The target is the bacterial ribonuclease P protein component.

Target sequence: MKPRFRITRAIDFKRVRHLGKTYTHPLAVLKIAQGEAENSRAGIITGKSIGNAVVRNRAKRRLRATLSKFLPFLIKPSDLLVIAREPINNATSVDLINAVKQLLNRAELIDSEDYDAGRPAS

Starting antibody Fv: VH: QVQLVQSGAEVKKPGASVKVSCKASGYTFTYYAMHWVRQAPGQGLEWMGRITAFYGKTKYAPRLQDRVTMTRDTSTSTVYMELSSLRSEDTAVYYCARQDGHEGLDYWGQGTTVTVSS VL: DVVMTQSPLSLPVTLGQPASISCKSSQSLLNSDGNNYLHWFQQRPGQSPRRLIYKGSNRDSGVPDRFSGSGSGTDFTLKISRVEAEDVGVYYCMQTLKIPKTFGQGTRLEIK

Predicted complex (target, then binder):
Amino acid sequence: MKPRFRITRAIDFKRVRHLGKTYTHPLAVLKIAQGEAENSRAGIITGKSIGNAVVRNRAKRRLRATLSKFLPFLIKPSDLLVIAREPINNATSVDLINAVKQLLNRAELIDSEDYDAGRPAS
Amino acid sequence: QVQLVQSGAEVKKPGASVKVSCKASGYTFTYYAMHWVRQAPGQGLEWMGRITAFYGKTKYAPRLQDRVTMTRDTSTSTVYMELSSLRSEDTAVYYCARQDGHEGLDYWGQGTTVTVSS
Amino acid sequence: DVVMTQSPLSLPVTLGQPASISCKSSQSLLNSDGNNYLHWFQQRPGQSPRRLIYKGSNRDSGVPDRFSGSGSGTDFTLKISRVEAEDVGVYYCMQTLKIPKTFGQGTRLEIK
């Protein structure tokens, strides 16, 4: 995931965590706030419940790869916070793409036709 | 107040192009997509396409995609629709309309009449 | 394309009486997110369309409560409980689930 699509400042993380609208999925939780940069950005949280540092870093890397498919194409600028849940460790890449797509559709950040197609946004 | 103010009426000859503008005010321009819908005299509504204001990404109706171009200027909060190779059947009122998420088209411009005649 | 079929196409109504407009789609408009991607618009004579109902049954702000939307999947209905003179115009349903987005043919409501 390119650096311009990352939330890096603590104040931005806190804003999205406190003010962001929340959407839940078995694999991850999505919090979304109005974007404050020229493009959409995402932060990823992998808590200790995910596993040790190796497991958490793998989950973070997988979420970054998945989110990079969507962030440039969201229909409006948004700051996203994605919180991994433990079942992510057993999810396939297809499961993870579908989880993120479902969350983005419920948040109305991708077009309905992109969700209903049952395929990755492109 | 949300307002969408469109450019004035146009008279064109077949084979020409027309570019219609839609200036938005009263809201954060980059947070909403803008759609274009046209209505031929005495007819129903036809969706032409949409542009996202933030990224400038477009989706067009397949039967118009070879002739329509949508652009936007974030510094002036304006979207544009250009239709090329005009035919008499392109005579219509052209509307811009704002989309908020998946809730349809909540605010509409006043319409721009484009007349194509030889 | 998703074909949207309205009936009736012409609807003369006596003031104060109910009116009902049907919209049927060639494909289900119920998404797996539980929402129906079907919306209703009113176009008064000489005016731009105005949204009345979004996502099947949600009344837009400022729309009188005599307007209601119902239905799911492929069959949707717009009802006006008591028609007033200001309700004269053309009513359109629109689907936003599939590209191209498509409208019904319109239903012209007139006072008889």
């Amino acid at each position: 995931m390119k650096p311009r699509f990352r939330i890096t400042r603590a104040i931005d993380f806190k804003r999205v965590r406190h003010l962001g609208k929340t959407y839940t999925h078995p694999l991850a939780v999505l919090k979304i706030a109005q974007g404050e940069a020229e493009n959409s950005r995402a932060g990823i949280i992998t808590g200790k419940s995910i596993g040790n540092a190796v497991v958490r870093n793998r989950a973070k890397r997988r979420l970054r790869a998945t989110l990079s498919k969507f962030l440039p194409f969201l229909i409006k600028p948004s700051d996203l916070l994605v919180i991994a849940r433990e079942p992510i460790n057993n999810a396939t890449s297809v499961d993870l793409i579908n989880a993120v797509k479902q969350l983005l559709n419920r948040a109305e950040l991708i077009d309905s036709e992109d969700y209903d197609a049952g395929r990755p946004a492109s | 107040q949300v307002q969408l103010v469109q450019s004035g009426a146009e008279v064109k000859k077949p084979g020409a192009s027309v570019k219609v503008s839609c200036k938005a005010s009263g809201y954060t321009f980059t947070y909403y997509a803008m759609h274009w819908v046209r209505q031929a005299p005495g007819q129903g509504l036809e969706w032409m396409g949409r542009i996202t204001a933030f990224y400038g990404k477009t989706k067009y109706a397949p039967r118009l995609q070879d002739r329509v171009t949508m652009t936007r200027d974030t510094s002036t909060s304006t979207v544009y629709m250009e239709l090329s190779s005009l035919r008499s059947e392109d005579t219509a009122v052209y509307y811009c309309a704002r989309q908020d998420g998946h809730e349809g088209l909540d605010y509409w411009g006043q319409g721009t009449t484009v007349t194509v005649s030889s | 394309d998703v074909v949207m079929t309205q009936s009736p196409l012409s609807l003369p109504v006596t003031l104060g009486q109910p009116a009902s407009i049907s919209c049927k789609s060639s494909q289900s408009l119920l998404n797996s997110d539980g929402n129906n991607y079907l919306h209703w618009f009113q176009q008064r004579p000489g005016q731009s369309p105005r949204r009345l109902i979004y996502k099947g049954s949600n009344r837009d702000s400022g729309v009188p409560d005599r307007f209601s939307g119902s239905g799911s999947g492929t069959d949707f209905t717009l009802k006006i409980s008591r028609v007033e003179a200001e309700d004269v115009g053309v009513y359109y349903c629109m689907q936003t689930l599939k590209i191209p987005k498509t409208f019904g043919q319109g239903t012209r409501l007139e006072i008889k």

All structures and binding outcomes described here are computed predictions, not measurements.

## Variant 1

H:phenylalanine 54 to tyrosine is combined with H:glycine 101 to asparagine (H: and L: mark the binder's heavy and light chains, target residues have no prefix, and each chain is numbered sequentially). In the starting baseline, H:Phe54 rests against Glu38, Asn39 and Pro77, while H:Gly101 grazes Glu108. Predicted binding is much weaker. No reliable complex is modelled, and either mutation could be responsible.

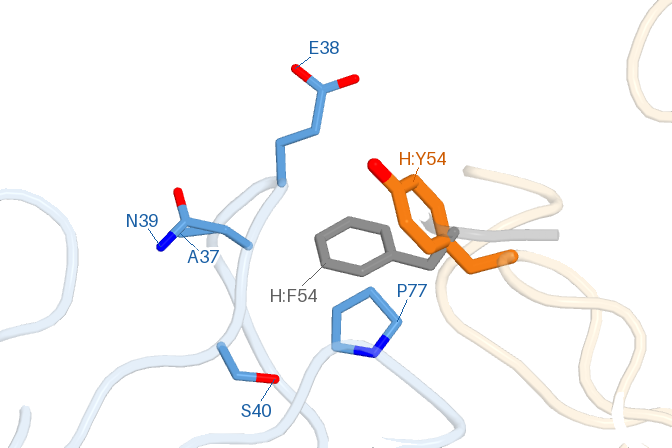
H:phenylalanine 54 to tyrosine, with the old side chain gray, the new one orange, and target residues including Glu38, Asn39 and Pro77 blue. Only one of the repeated predictions is pictured each time, with dashes for its possible hydrogen bonds; the text counts only contacts that most of the models share.

## Variant 2

L:asparagine 31 to lysine accompanies L:lysine 101 to isoleucine. L:Asn31 lightly contacts Ser112, Tyr115 and Asp116, and L:Lys101 forms a salt bridge with Glu113. The pair makes predicted binding much weaker and the binder's placement uncertain. Depriving Glu113 of a polar partner may contribute.

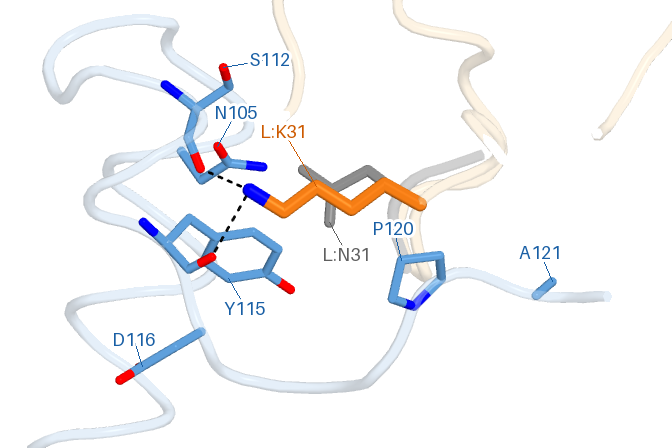
L:asparagine 31 to lysine, near Ser112, Tyr115 and Asp116.

## Variant 3

H:glutamate 103 to arginine replaces a negative charge lying close to the likewise negative Glu108. Predicted binding is stronger, and the mutation enters the baseline. H:Arg103 forms a salt bridge with Glu108, so the gain probably comes from turning repulsion into attraction.

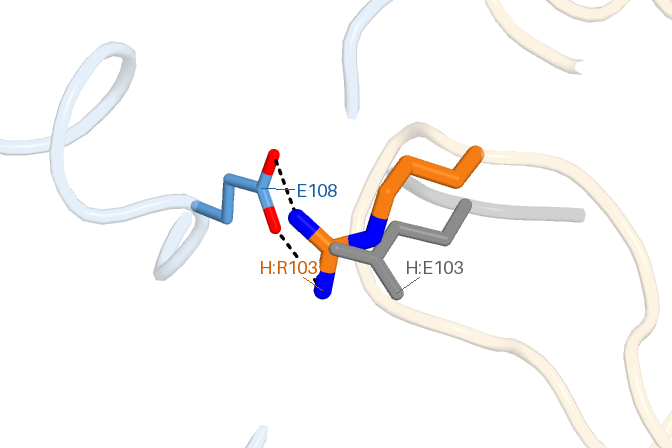
H:glutamate 103 to arginine, beside Glu108.

## Variant 4

The mutations are H:lysine 59 to asparagine and H:histidine 102 to asparagine. H:Lys59 makes salt bridges with Asp111, Glu113 and Asp114; H:His102 lies against Asn105 and Glu108 and hydrogen-bonds to the Ile110 backbone. Predicted binding is far weaker, with no dependable structure. Asparagine lacks both lysine's charge and histidine's ring, and either loss could matter.

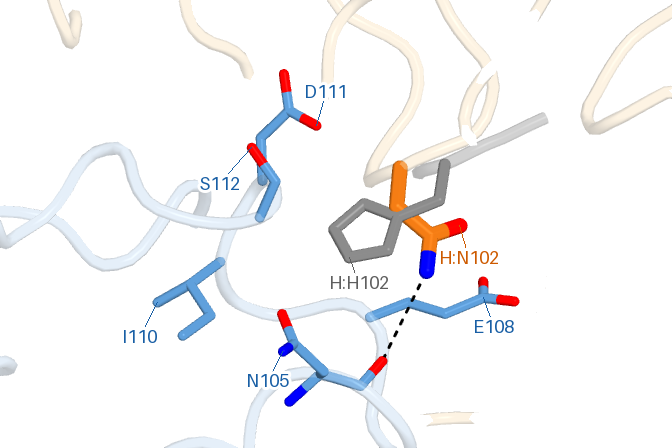
H:histidine 102 to asparagine, with Asn105, Glu108 and Ile110.

## Variant 5

H:histidine 102 to valine alters only the residue contacting Asn105, Glu108 and the Ile110 backbone. This alone gives much weaker predicted binding. The new contacts are uncertain, but valine's side chain cannot hydrogen-bond, suggesting that the site depends on histidine's polar ring.

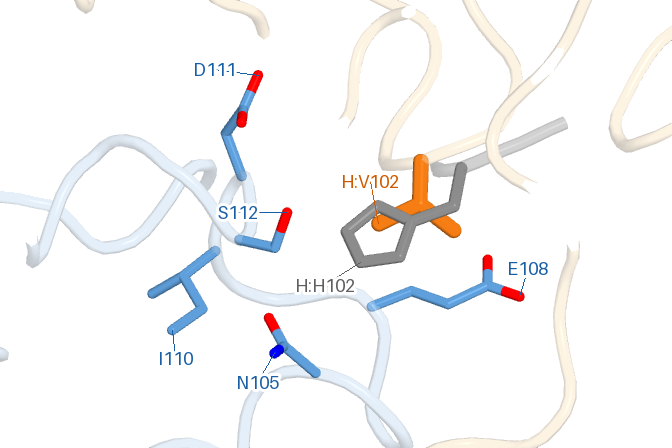
H:histidine 102 to valine, with Asn105, Glu108 and Ile110.

## Variant 6

H:tyrosine 31 to serine replaces a residue that lies against Gln34 and Pro77 and hydrogen-bonds to Gln34 and the Gly35 backbone. Predicted binding is essentially unchanged, and the baseline keeps tyrosine. H:Ser31 contacts Lys76 instead, so the ring appears dispensable despite its contacts.

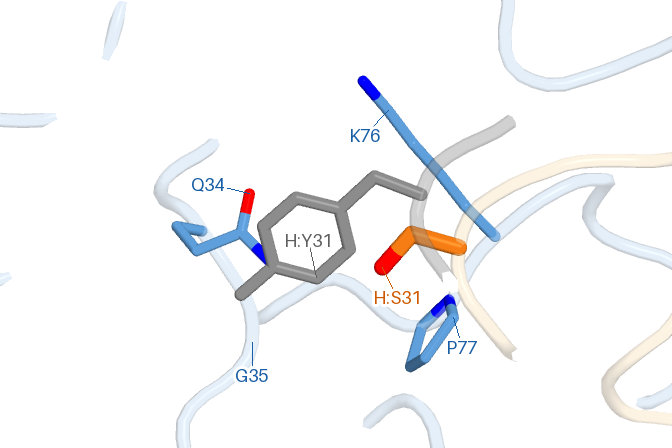
H:tyrosine 31 to serine, among Gln34, Gly35, Lys76 and Pro77.

## Variant 7

H:phenylalanine 54 to isoleucine is paired with L:serine 32 to valine. The ring contacts Glu38, Asn39 and Pro77, and the serine hydrogen-bonds to Tyr115. Predicted binding stays about level, and neither mutation is kept. H:Ile54 meets Lys76 and Pro77, L:Val32 leans on Tyr115, and H:His102 gains a backbone hydrogen bond with Glu108. These contacts may offset those lost.

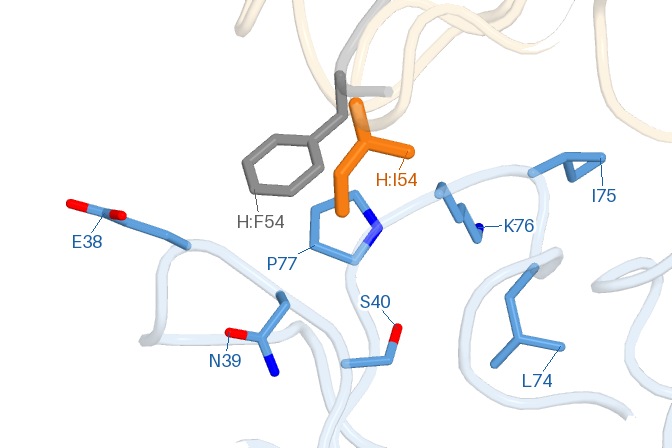
H:phenylalanine 54 to isoleucine, near Glu38, Asn39, Lys76 and Pro77.

## Variant 8

H:phenylalanine 54 to threonine and H:arginine 103 to asparagine replace, respectively, the ring against Glu38, Asn39 and Pro77 and the charge paired with Glu108. Much weaker predicted binding follows, without a trustworthy bound arrangement. Reduced packing and lost charge attraction are both plausible causes.

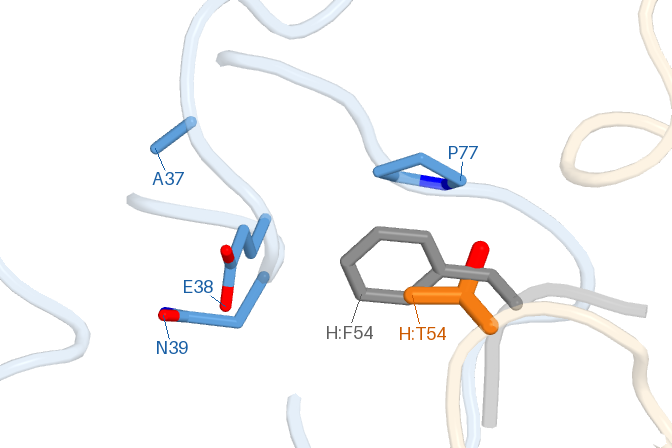
H:phenylalanine 54 to threonine, near Glu38, Asn39 and Pro77.

## Variant 9

L:threonine 96 to lysine changes a residue whose backbone hydrogen-bonds to Ser112. With stronger predicted binding, this variant becomes the baseline. The backbone bond persists, while L:Ser32 loses its hydrogen bond to Tyr115. These contacts do not explain the gain, although added positive charge may suit the acidic stretch around Asp111 and Glu113.

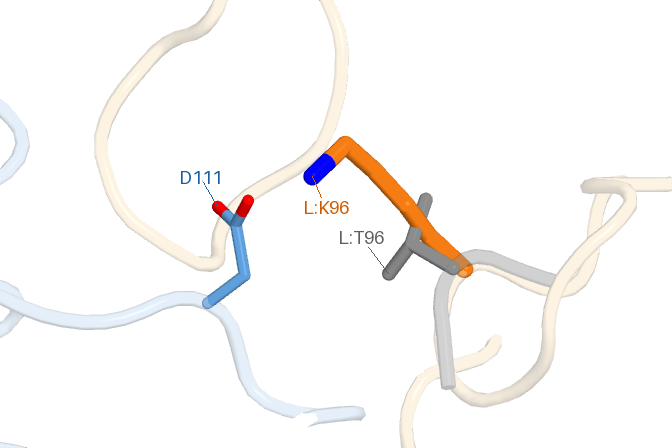
L:threonine 96 to lysine, shown with Asp111.

## Variant 10

L:asparagine 31 to valine comes with L:leucine 97 to threonine. Both original residues sit at the fringe of contact, L:Asn31 with Ser112, Tyr115 and Asp116, and L:Leu97 with Ser112 and Glu113. Predicted binding is comparable, so the baseline stands. L:Val31 settles against Tyr115 and Asp116, L:Thr97 stays peripheral, and H:Phe54 reaches Lys76. H:Tyr55 loses contact with Leu74 and the Ser40 backbone, perhaps cancelling any benefit.

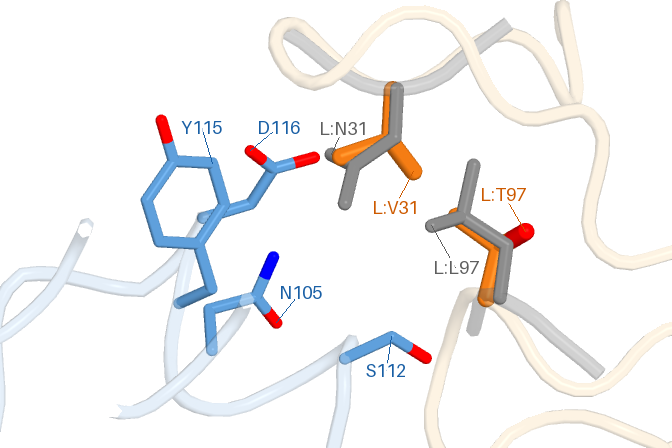
L:asparagine 31 to valine and L:leucine 97 to threonine, with Ser112, Tyr115 and Asp116.

## Variant 11

H:threonine 52 to methionine lengthens a side chain that just reaches Ile75. Predicted binding becomes much weaker. H:Met52 contacts Phe73, and the salt bridge between H:Lys59 and Asp111 disappears. The extra bulk may disturb the fit of the surrounding loop.

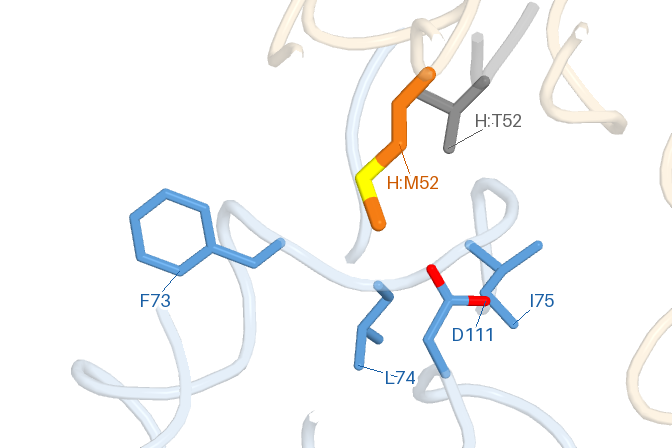
H:threonine 52 to methionine, near Phe73, Ile75 and Asp111.

## Variant 12

H:histidine 102 to leucine is joined by L:asparagine 31 to glutamine. The histidine engages Asn105, Glu108 and the Ile110 backbone, while the asparagine skims Ser112, Tyr115 and Asp116. Predicted binding is far weaker, and the complex is poorly defined. Losing histidine is the likelier cause given variant 5, though glutamine may contribute.

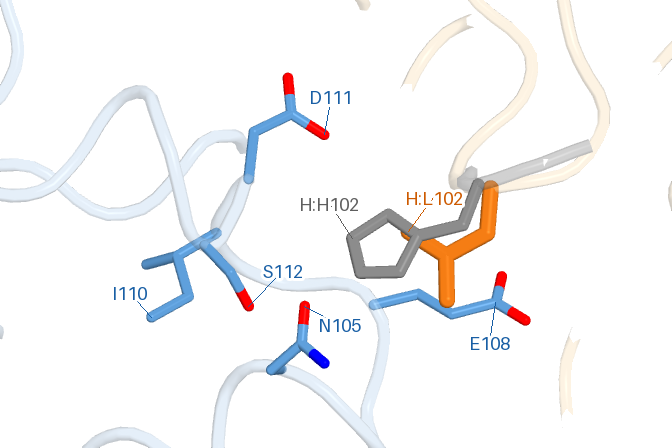
H:histidine 102 to leucine, with Asn105, Glu108 and Ile110.

## Variant 13

H:tyrosine 55 to isoleucine replaces a residue that rests on Pro72 and Leu74 and hydrogen-bonds to Ser40 and the Leu71 backbone. Little changes in predicted binding, and the mutation is not retained. H:Ile55 contacts Phe73, H:Thr52 and H:Phe54 close against Ile75, and H:Phe54 also meets Lys76. This packing may compensate for the missing hydrogen bonds and for a lost salt bridge between H:Lys59 and Asp111.

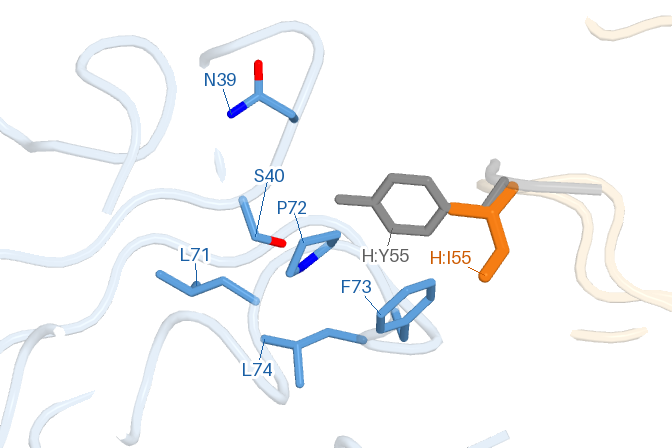
H:tyrosine 55 to isoleucine, among Ser40, Leu71, Pro72, Phe73 and Leu74.

## Variant 14

H:tyrosine 55 to arginine is combined with L:leucine 97 to serine. The tyrosine contacts Ser40, Leu71, Pro72 and Leu74, while the leucine brushes Ser112 and Glu113. Predicted binding is stronger, and both mutations join the baseline. H:Arg55 hydrogen-bonds to Asn39, and L:Ser97 only grazes Glu113. H:Phe54 gains packing with Ile75 and Lys76, as does H:His102 with Ser112, while H:Tyr31 leaves Lys76. Arginine's reach and charge may suit the loop bearing Glu38, but neither mutation is tested alone.

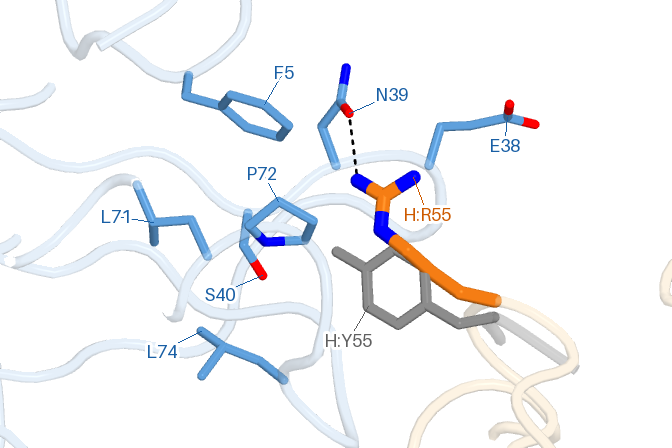
H:tyrosine 55 to arginine, near Glu38, Asn39, Ser40 and Pro72.

## Variant 15

The mutations are H:arginine 55 to glutamate and L:serine 32 to asparagine. H:Arg55 hydrogen-bonds to Asn39, and the L:Ser32 backbone to Asp116. The result is weaker predicted binding. H:Glu55 trades the Asn39 bond for contact with Pro72, while L:Asn32 adds packing with Tyr115 and further hydrogen bonding to Asp116. An acid near Glu38 may outweigh those additions, although the effects cannot be separated.

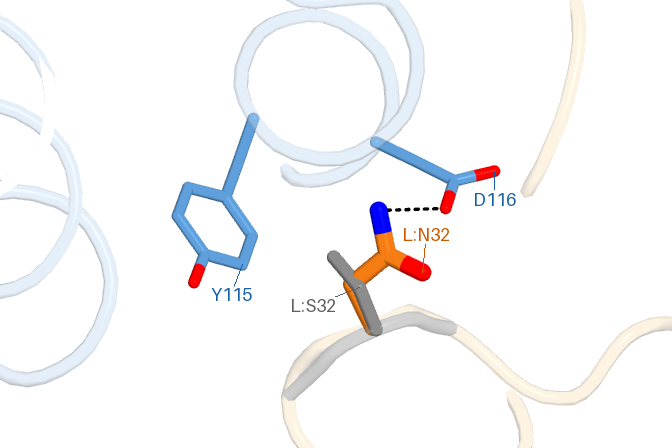
L:serine 32 to asparagine, beside Tyr115 and Asp116.

## Variant 16

H:threonine 52 to arginine puts a long, charged side chain where threonine sits against Ile75. Predicted binding is weaker. H:Arg52 keeps that contact and forms salt bridges with Asp111, Glu113 and Asp114. However, H:Lys59 loses Asp111 and Glu113, and H:Arg50 switches from Asp111 to Glu113 and Asp114. The arginine seems to compete for acids that already have partners and, like methionine, may be too large here.

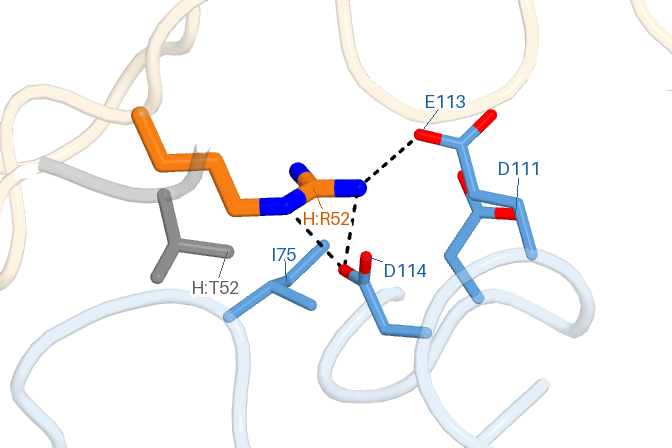
H:threonine 52 to arginine, with Ile75, Asp111, Glu113 and Asp114.

## Variant 17

H:tyrosine 31 to asparagine accompanies L:lysine 101 to asparagine. The tyrosine contacts Gln34, Gly35 and Pro77, and the lysine forms a salt bridge with Glu113. Together they give stronger predicted binding and are both kept. H:Asn31 hydrogen-bonds to Gln34 and touches Lys76, L:Asn101 hydrogen-bonds to Glu113, and L:Asn31 loses its packing against Asp116. The smaller residues preserve polar partners, but the contacts do not clearly explain the gain.

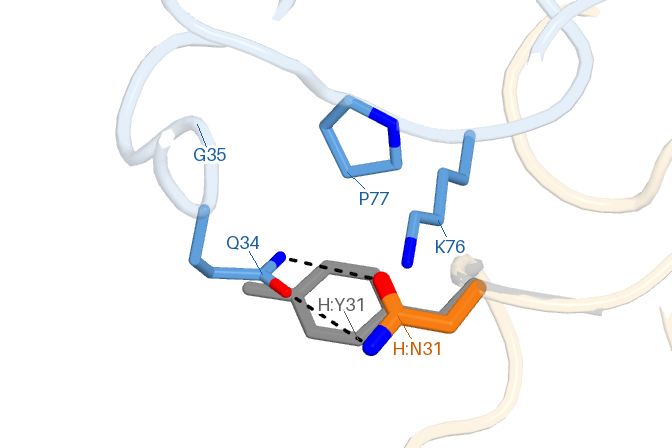
H:tyrosine 31 to asparagine, among Gln34, Gly35, Lys76 and Pro77.

## Final design and target preferences

Variant 17 ranks highest, with much stronger predicted binding than the start. It carries H:Asn31, H:Arg55, H:Arg103, L:Lys96, L:Ser97 and L:Asn101.

Final sequence: VH: QVQLVQSGAEVKKPGASVKVSCKASGYTFTNYAMHWVRQAPGQGLEWMGRITAFRGKTKYAPRLQDRVTMTRDTSTSTVYMELSSLRSEDTAVYYCARQDGHRGLDYWGQGTTVTVSS VL: DVVMTQSPLSLPVTLGQPASISCKSSQSLLNSDGNNYLHWFQQRPGQSPRRLIYKGSNRDSGVPDRFSGSGSGTDFTLKISRVEAEDVGVYYCMQKSKIPNTFGQGTRLEIK

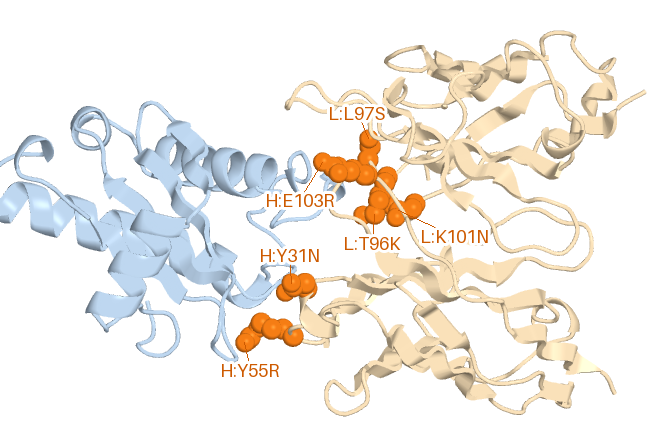
The final complex, with the target pale blue, the binder pale orange and side chains that differ from the start as orange spheres.

The predictions favor positive charge spread along the target's acidic stretch. In the final model, H:Arg50 pairs with Asp111, H:Lys59 with Asp111, Glu113 and Asp114, L:Lys96 with Glu113, and L:Lys55 with Glu108. Arginine is preferred to glutamate at H:103, although its salt bridge is not evident in the final complex. H:His102 appears central, combining packing with a bond to the Ile110 backbone; every variant lacking it has much weaker predicted binding.

Against the loops around Asn39 and Pro77, the predictions favor a hydrophobic residue at H:54, either phenylalanine or isoleucine, and the best combination has arginine at H:55. Compact hydrogen-bonding side chains suffice at H:31 and L:101, and L:97 accepts small polar ones. The predictions argue against replacing H:His102, placing long side chains at H:52, putting acids at H:103 and probably H:55, and adding charges that merely displace existing salt bridges.